# Reading an antibody interface on RNA 2',3'-cyclic phosphodiesterase

The surface this antibody covers is a patch of helices and neighbouring loops on an archaeal RNA 2',3'-cyclic phosphodiesterase. It offers a mixture of nonpolar side chains, charged groups and exposed backbone. The binder is an Fv, made of heavy-chain and light-chain variable domains, and residues are numbered sequentially along each chain rather than by an antibody convention.

Target sequence: MARRLPRVRLFLALECPGFDSGPLERELGAKPAGSYHVTLAFLGERPDVAAVAEAAAPACTGRLPLALEYRGLGAFHSPKAARVAWVGVHGAGLAELAQALRFATGSQDRPFVGHVTLARFRPPRDVRKLVLRYGHRDCGSGSVERVTLFRSTLQRGGALHEPLFHIDGKGRAGAITV

Starting antibody: VH: QVQLQESGPGLVKPSETLSLTCTVSGFSLSKFILHWVRQAPGKGLEWLGVINTGGNTFYNTPFTSRLTISVDTSKNQFSLKLSSVTAADTAVYYCAREEGTYFGHWGQGTLVTVSS VL: EIVLTQSPDFQSVTPKEKVTITCRASQSIRTIFHWYQQKPDQSPKLLIKHASELESGIPSRFSGSGSGTDFTLTINSLEAEDAATYYCQQNYSLPVTFGQGTKLEIK

The predicted pose of the binder on its target:
């Protein structure tokens, strides 16, 4: 019997400069993350990482930097039965960048909703009171200069996100040397 | 060098399907986003639609029910079909390659006349 | 849908004069904005990409400026071969749109 390899998936995302979750993760019963991101395009498994970066890079030309604002606690699928709690991300040009990247890389995604994930719940949790209280909370702002291509590996203890490429507003992709 | 060339019938009868092919050379269809644009005699440029490297399409709103754009990588061709044509569809039809955001390479164009 | 409005629709110009053509977008498109030249019976030809970057092989008398919603194409010292129709384009969001065109004639 052939065993399936570990699932390795790619996604394009923005770093979150100036993001301040404040008390939200504590209120949600979650620990603060070491880093935060806004996913622009989920790419799934791809055999050629460099080809993905090559396809994505031109789509970033003229679309960076972006001024991002982080505000408002929200939930997926609903506040009553939340599986994910998040902070909304807003910025002129953000949705357009996501759509350009999705089209350039062939991503088939639902409509873009800019968000930073704070917590995941198993089983789903009723967070309606928290969403009502924090639905307009200011969580900071910042300017982001680049898109990052990540590899996500699901292993024991959760997802590991490894940055592979940075792409700037001139459409230049650089591999990350670590 | 990069070249694109449109081909197809010059005359199409009303209510029939207009079918055009853009034959490419000097690049791989699988690596570039490709567009169709048309221009009625004496009029401006009208964007019709686009196909991405994964075969997904987006069509301009007036054409969503009548337009099909497809690619055949084995033949280095990408195609346009426009159904139920009328005299308003008489135009020069161009294929173009997107260079990230701009159209850097265009075909020579082919005139299609819709007439009885 | 982002509408691009060019001005003027038509201009008759003496050789060696400076020509300015404007294009206004109905919403911000940053610099994802391009200029094309089209001569009679020819395909459009890219002149200026990303609002201000001159395409290779285009004479330096052509220049572009602008960002956001207001964009300008300038021809310093017009030459007879510049008689053509000029189109602005955005590809900031789908659908791609073009301006209605500006026809330049000599004299």
């Amino acid at each position: 019997m052939a065993r399936r390899l570990p699932r390795v998936r790619l996604f394009l995302a923005l770093e979150c400069p100036g993001f301040d979750s404040g008390p939200l993760e504590r209120e949600l019963g979650a620990k603060p993350a070491g880093s935060y991101h806004v996913t622009l395009a989920f790419l799934g498994e791809r055999p050629d990482v460099a080809a993905v970066a090559e396809a994505a890079a031109p789509a970033c030309t003229g679309r960076l930097p972006l001024a991002l604002e982080y505000r408002g606690l929200g939930a997926f699928h609903s506040p009553k039965a939340a599986r994910v709690a998040w902070v909304g991300v807003h910025g002129a040009g953000l949705a357009e960048l996501a759509q350009a990247l999705r089209f350039a890389t062939g991503s088939q995604d639902r409509p873009f909703v800019g968000h930073v994930t704070l917590a995941r719940f198993r089983p789903p949790r009723d967070v309606r009171k928290l969403v009502l209280r924090y639905g307009h909370r200011d969580c900071g702002s910042g300017s982001v200069e680049r898109v990052t291509l990540f590899r996500s590996t699901l292993q024991r203890g959760g997802a590991l996100h490894e940055p592979l490429f940075h792409i700037d507003g001139k459409g230049r992709a650089g591999a990350i040397t670590v | 060098q990069v070249q694109l060339q449109e081909s197809g019938p010059g005359l199409v009868k009303p209510s029939e399907t207009l079918s055009l092919t853009c034959t490419v050379s000097g690049f791989s269809l699988s690596k570039f986003i490709l567009h169709w644009v048309r221009q009625a005699p004496g009029k401006g440029l009208e964007w019709l639609g686009v196909i991405n490297t994964g075969g997904n399409t987006f069509y301009n709103t007036p054409f969503t029910s009548r337009l099909t754009i497809s690619v055949d990588t084995s033949k280095n061709q990408f195609s346009l079909k426009l159904s139920s044509v009328t005299a308003a569809d008489t135009a020069v039809y161009y294929c173009a390659r997107e260079e990230g955001t701009y159209f850097g390479h265009w075909g020579q164009g082919t005139l299609v006349t819709v007439s009885s | 849908e982002i509408v691009l409005t060019q001005s003027p629709d038509f201009q008759s110009v003496t050789p060696k004069e400076k020509v300015t053509i404007t294009c206004r977008a109905s919403q911000s498109i940053r610099t994802i904005f391009h200029w094309y030249q089209q001569k009679p019976d020819q395909s459009p030809k890219l002149l200026i990409k990303h609002a201000s970057e001159l395409e290779s092989g285009i004479p330096s008398r052509f220049s572009g400026s602008g960002s956001g919603t207001d964009f300008t194409l300038t021809i310093n010292s017009l030459e007879a071969e510049d008689a053509a129709t000029y189109y602005c384009q955005q590809n900031y969001s789908l659908p791609v749109t073009f301006g209605q065109g500006t026809k330049l004639e000599i004299k």

At the outset, heavy-chain I33, V50 and N52 gather around F103 on a target helix, and heavy-chain N56 hydrogen-bonds to target Q108. Light-chain R30, I32, H50, N91 and Y92 meet the target loop running from T61 to P65. The structures here are computed rather than measured, so read every effect on binding as a prediction too. Each mutant is made from, and compared with, the working design, meaning the best one so far.

## 1. Heavy-chain F58V and light-chain Y92F

What happens when heavy-chain F58V shrinks a CDR-H2 side chain and light-chain Y92F removes a hydroxyl from CDR-L3? The modelled interface improves, and this mutant becomes the working design.

Heavy-chain F58 only grazes target F103, whereas the compact valine settles against it. Light-chain F92 keeps the tyrosine's backbone hydrogen bond to target R63 and its contact with E96, and also reaches target G93. Closer nonpolar packing at either site could explain the gain, but the two mutations arrive together, so neither can claim it.

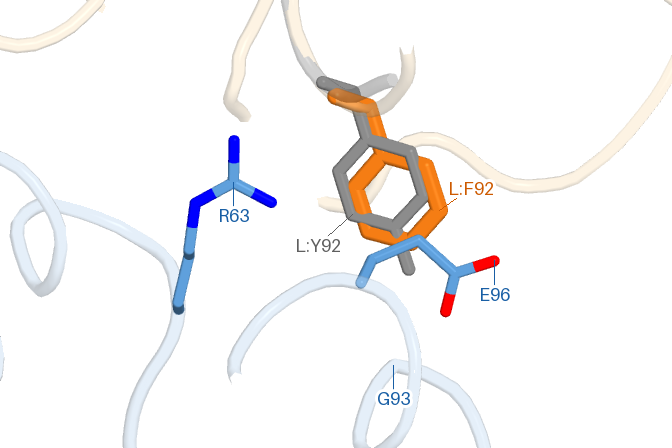
Light-chain Y92F is shown with the old side chain in gray, the new one in orange, and target R63, G93 and E96 in blue. The close-ups each come from a single predicted structure, whose polar contacts are dashed; the text goes by what most predictions agree on, which may be fewer bonds.

## 2. Heavy-chain I51A

Does trimming a CDR-H2 isoleucine with heavy-chain I51A matter? Predicted binding is about the same, and the working design keeps I51.

Both residues merely brush target F103, so the longer side chain seems to offer the target little. A new contact between light-chain L94 and target Q99 brings no evident benefit.

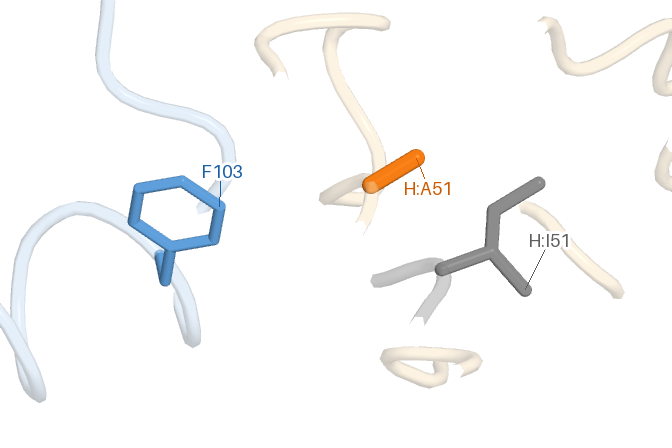
Heavy-chain I51A is shown beside target F103.

## 3. Heavy-chain I33S

How does the interface respond to a small polar residue in CDR-H1, through heavy-chain I33S? This mutation is predicted to weaken binding and is set aside.

The isoleucine lies against target F103 and A104, while serine makes no lasting contact. Those target side chains are nonpolar, and serine is probably too short and too polar to cover them. A salt bridge appears between heavy-chain K31 and target E54, but it does not make up the difference.

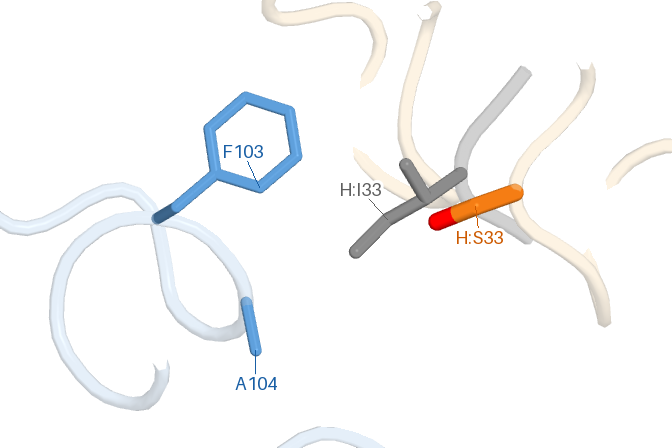
Heavy-chain I33S is shown with target F103 and A104.

## 4. Light-chain R30V

What follows when light-chain R30V exchanges a long, charged CDR-L1 residue for a short, nonpolar one? The mutant scores far below the working design, so R30 stays.

The arginine hydrogen-bonds to the backbone of target G62 and P65 and rests against R63. Its guanidinium group suits a loop with exposed carbonyl oxygens, whereas valine has neither the reach nor the side-chain donors. Losing those bonds is a likely cause, though the mutant cannot be placed reliably on the target and its own contacts are unknown.

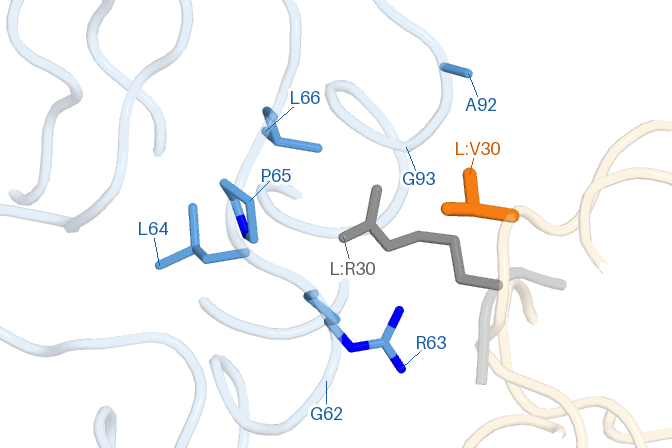
Light-chain R30V is shown with target G62, R63, L64, P65, L66, A92 and G93.

## 5. Light-chain F92D

What does light-chain F92D do by putting a carboxylate in place of the CDR-L3 ring? The predicted effect is strongly negative, and the working design retains F92.

Phenylalanine lies against target G93 and E96 while its backbone bonds to R63. No trustworthy binding arrangement emerges for the mutant. Aspartate would give up the broad ring that tyrosine and phenylalanine share and bring a negative charge near target E96, and either could be responsible.

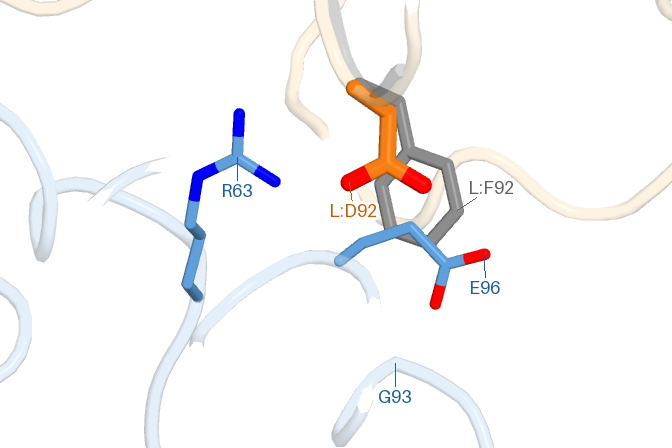
Light-chain F92D is overlaid on the earlier design's pose, with target R63, G93 and E96.

## 6. Heavy-chain N56R

How does a longer, positively charged CDR-H2 residue fare in heavy-chain N56R? Predicted binding is stronger, and R56 joins the working design.

Although the asparagine bonds to target Q108 in the starting model, by this stage it only skims target F103, G106 and S107. Arginine reaches target D109 and lies against it. Its length probably helps it engage this loop, and its charge may suit the aspartate, although no salt bridge is seen.

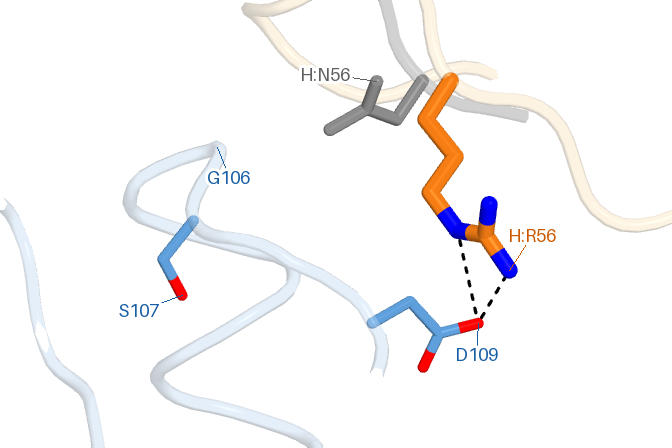
Heavy-chain N56R is shown with target G106, S107 and D109.

## 7. Light-chain H50I

What comes of replacing a polar CDR-L2 ring with a branched hydrocarbon, as in light-chain H50I? The mutant scores above the working design and takes its place.

Both residues sit against target T61, and isoleucine may be a better partner for the threonine's methyl group. Elsewhere, heavy-chain K31 forms a salt bridge with target E54. Because the local partner is unchanged, the contacts leave open whether the gain is local or comes from a wider adjustment.

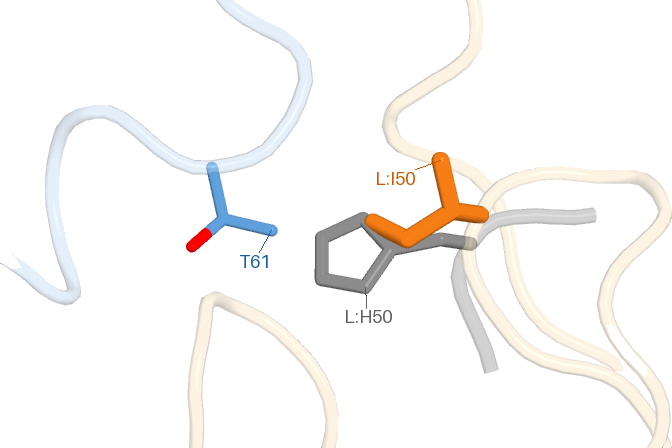
Light-chain H50I is shown beside target T61.

## 8. Heavy-chain K31Y and G54S

What is the combined effect of heavy-chain K31Y in CDR-H1 and heavy-chain G54S in CDR-H2? The modelled interface deteriorates, and neither mutation is kept.

Tyrosine gives up the lysine's salt bridge to target E54 and finds no stable partner. Serine comes lightly against target G106, where glycine has no regular contact. The lost charge pair is a plausible cause, but this mutant alone cannot separate it from the cost of replacing a flexible glycine.

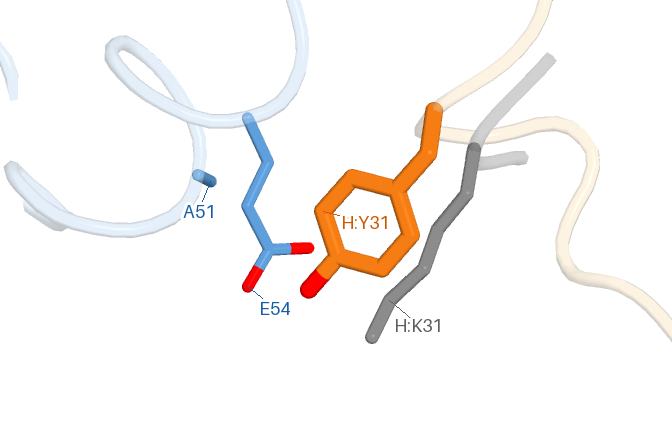
Heavy-chain K31Y is shown with target A51 and E54.

## 9. Light-chain I32L

Does moving a branch point in CDR-L1, through light-chain I32L, make a difference? The predicted effect is roughly neutral, so I32 remains.

Leucine covers target G62 and R63 just as isoleucine does. Light-chain I50 gains contact with target G62, while light-chain R30 loses its bond to G62 and its packing against target R63. The site appears to accept either of these equally sized nonpolar residues.

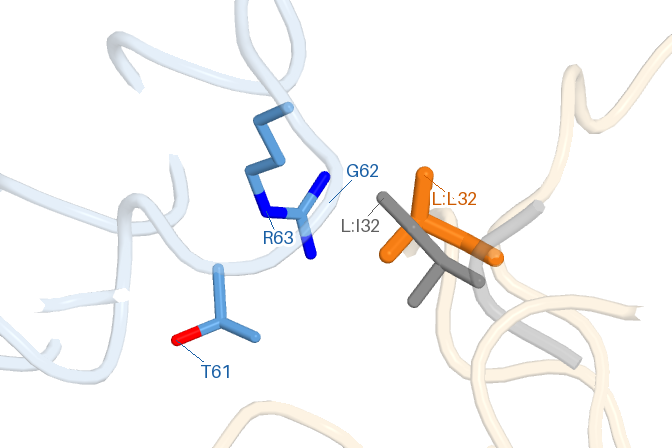
Light-chain I32L is shown with target T61, G62 and R63.

## 10. Light-chain N91F

What if light-chain N91F adds another aromatic ring to CDR-L3? The mutant scores about level with the working design, which stays as it is.

This position hydrogen-bonds to target R63 through its backbone, and phenylalanine preserves that bond, which may explain the tolerance. Nearby, light-chain R30 trades its bond to target G62 and its packing against R63 for a bond to the R63 backbone. Light-chain I50 also loses contact with target T61.

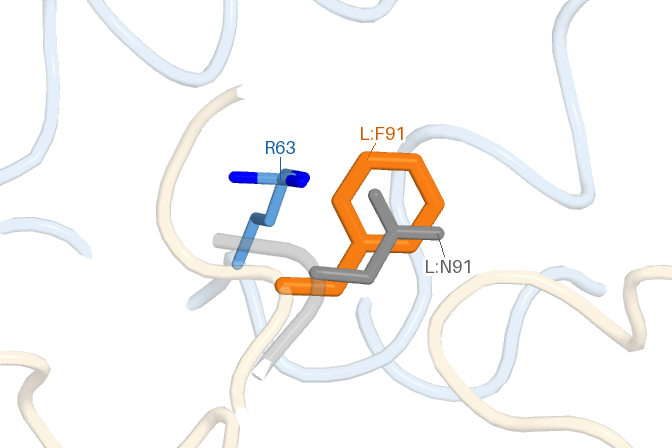
Light-chain N91F is shown beside target R63.

## 11. Heavy-chain I33V and V58F

What results when heavy-chain I33V shortens one side chain by a carbon and heavy-chain V58F restores the starting ring? Predicted binding is much weaker, and the pair is dropped.

In the working design, heavy-chain I33 presses against target F103 and A104, and heavy-chain V58 against F103. Both replacements only graze F103, suggesting a loosened nonpolar cluster. Light-chain R30 also loses its contacts with target G62 and R63, while heavy-chain T101 gains one with target T61. This mutant alone does not show which mutation matters more.

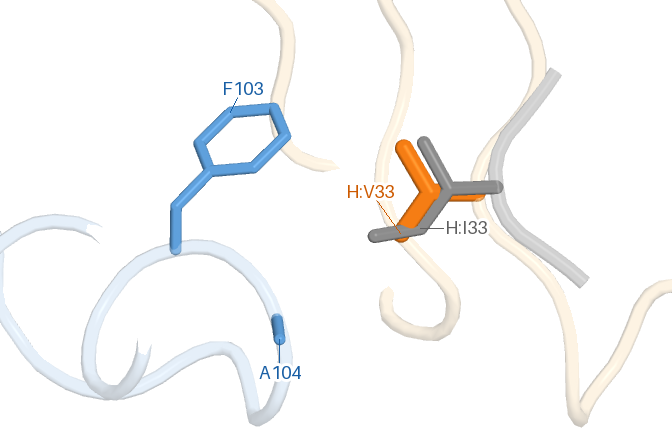
Heavy-chain I33V is shown with target F103 and A104.

## 12. Heavy-chain G54S and light-chain N91F

How do heavy-chain G54S and light-chain N91F behave together? Predicted binding is essentially unchanged, and neither is carried forward.

The serine again brushes target G106, and the phenylalanine keeps the backbone bond to target R63. Heavy-chain R56 picks up contact with target D109, while light-chain R30 leaves target G62 and R63 and meets A92. Since G54S is tolerated here, K31Y becomes the likelier cause of the decline in mutant 8.

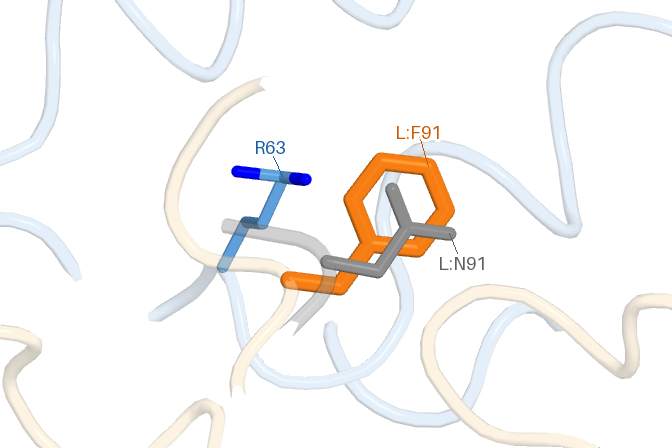
Light-chain N91F is drawn with target R63.

## 13. Heavy-chain V58F

What does heavy-chain V58F do on its own? The modelled interface holds about steady, and the working design keeps V58.

Here phenylalanine rests against target F103, as valine does. Light-chain L94 also meets that target ring, and heavy-chain R56 bonds to the backbone of target R102. This points to heavy-chain I33V, alone or in combination with V58F, as the source of the large drop in mutant 11. It also hints that light-chain Y92F matters in mutant 1, though the surrounding sequence has since changed.

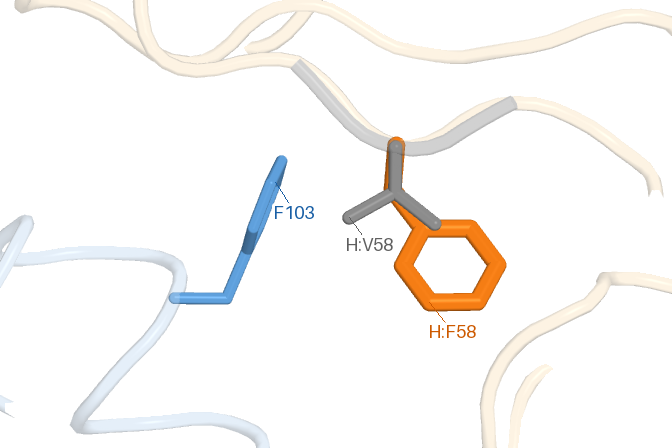
Heavy-chain V58F is shown beside target F103.

## 14. Light-chain I32Y

How does an aromatic side chain fare in CDR-L1 with light-chain I32Y? It is predicted to weaken binding greatly, and I32 stays.

Isoleucine fits against target G62 and R63, but the tyrosine mutant's position on the target is too uncertain to give contacts. Because leucine is tolerated here, a reasonable inference is that tyrosine is too bulky for the space beside this loop.

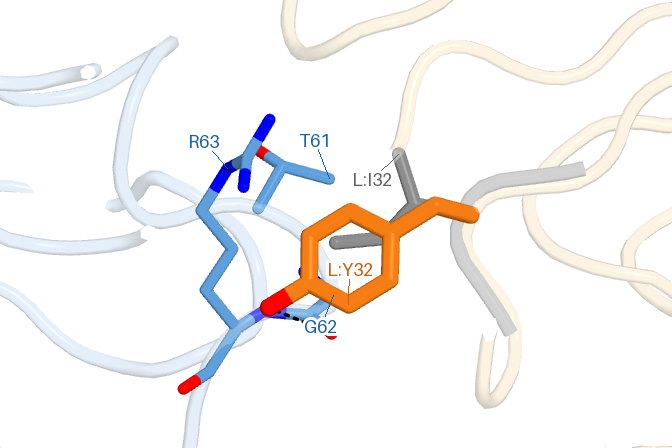
Light-chain I32Y is shown with target T61, G62 and R63.

## The resulting design and what the target wants

The best design overall is mutant 7, which carries heavy-chain F58V and N56R with light-chain H50I and Y92F. It scores far above the starting antibody, and its interface is modelled with confidence.

Final antibody: VH: QVQLQESGPGLVKPSETLSLTCTVSGFSLSKFILHWVRQAPGKGLEWLGVINTGGRTVYNTPFTSRLTISVDTSKNQFSLKLSSVTAADTAVYYCAREEGTYFGHWGQGTLVTVSS VL: EIVLTQSPDFQSVTPKEKVTITCRASQSIRTIFHWYQQKPDQSPKLLIKIASELESGIPSRFSGSGSGTDFTLTINSLEAEDAATYYCQQNFSLPVTFGQGTKLEIK

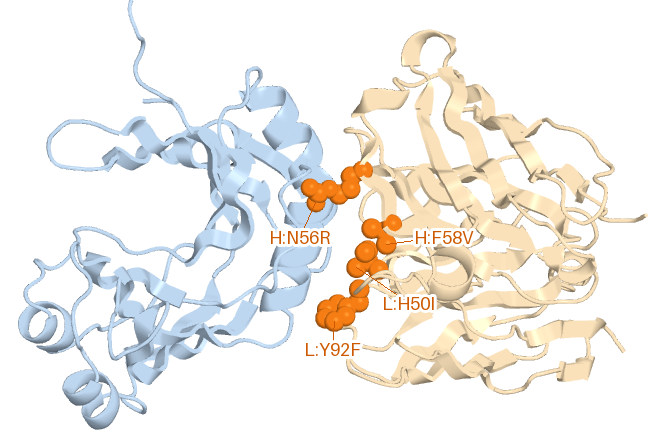
The whole final complex is shown with the target in pale blue, the antibody in pale orange, and side chains that differ from the start as orange spheres.

Around target F103, the predictions favor a close nonpolar cluster of heavy-chain I33, V50 and V58, with heavy-chain N52 bonding to the target backbone. Isoleucine is the preferred residue of those tried at heavy-chain 33, while position 58 accepts valine or phenylalanine.

Along the target loop from T61 to P65, they favor arginine at light-chain 30 to bond to the backbone, a medium aliphatic residue at light-chain 32, and isoleucine over histidine at light-chain 50. Light-chain 91 and 92 hold target R63 through their backbones. The first accepts asparagine or phenylalanine, while the second does best with a ring against target G93 and E96.

Elsewhere, the predictions favor long, charged side chains. In the final model, heavy-chain K31 pairs with target E54, and light-chain E53, which is never mutated, pairs with target K170. Heavy-chain R56 lies against target F103 and G106 and bonds to the backbone of G106 and S107, though its partners vary between models.

The predictions argue against shrinking heavy-chain I33, replacing light-chain R30 with a short nonpolar residue, crowding light-chain 32 with a ring, or placing an acid at light-chain 92. Less certainly, they argue against removing the charge at heavy-chain 31.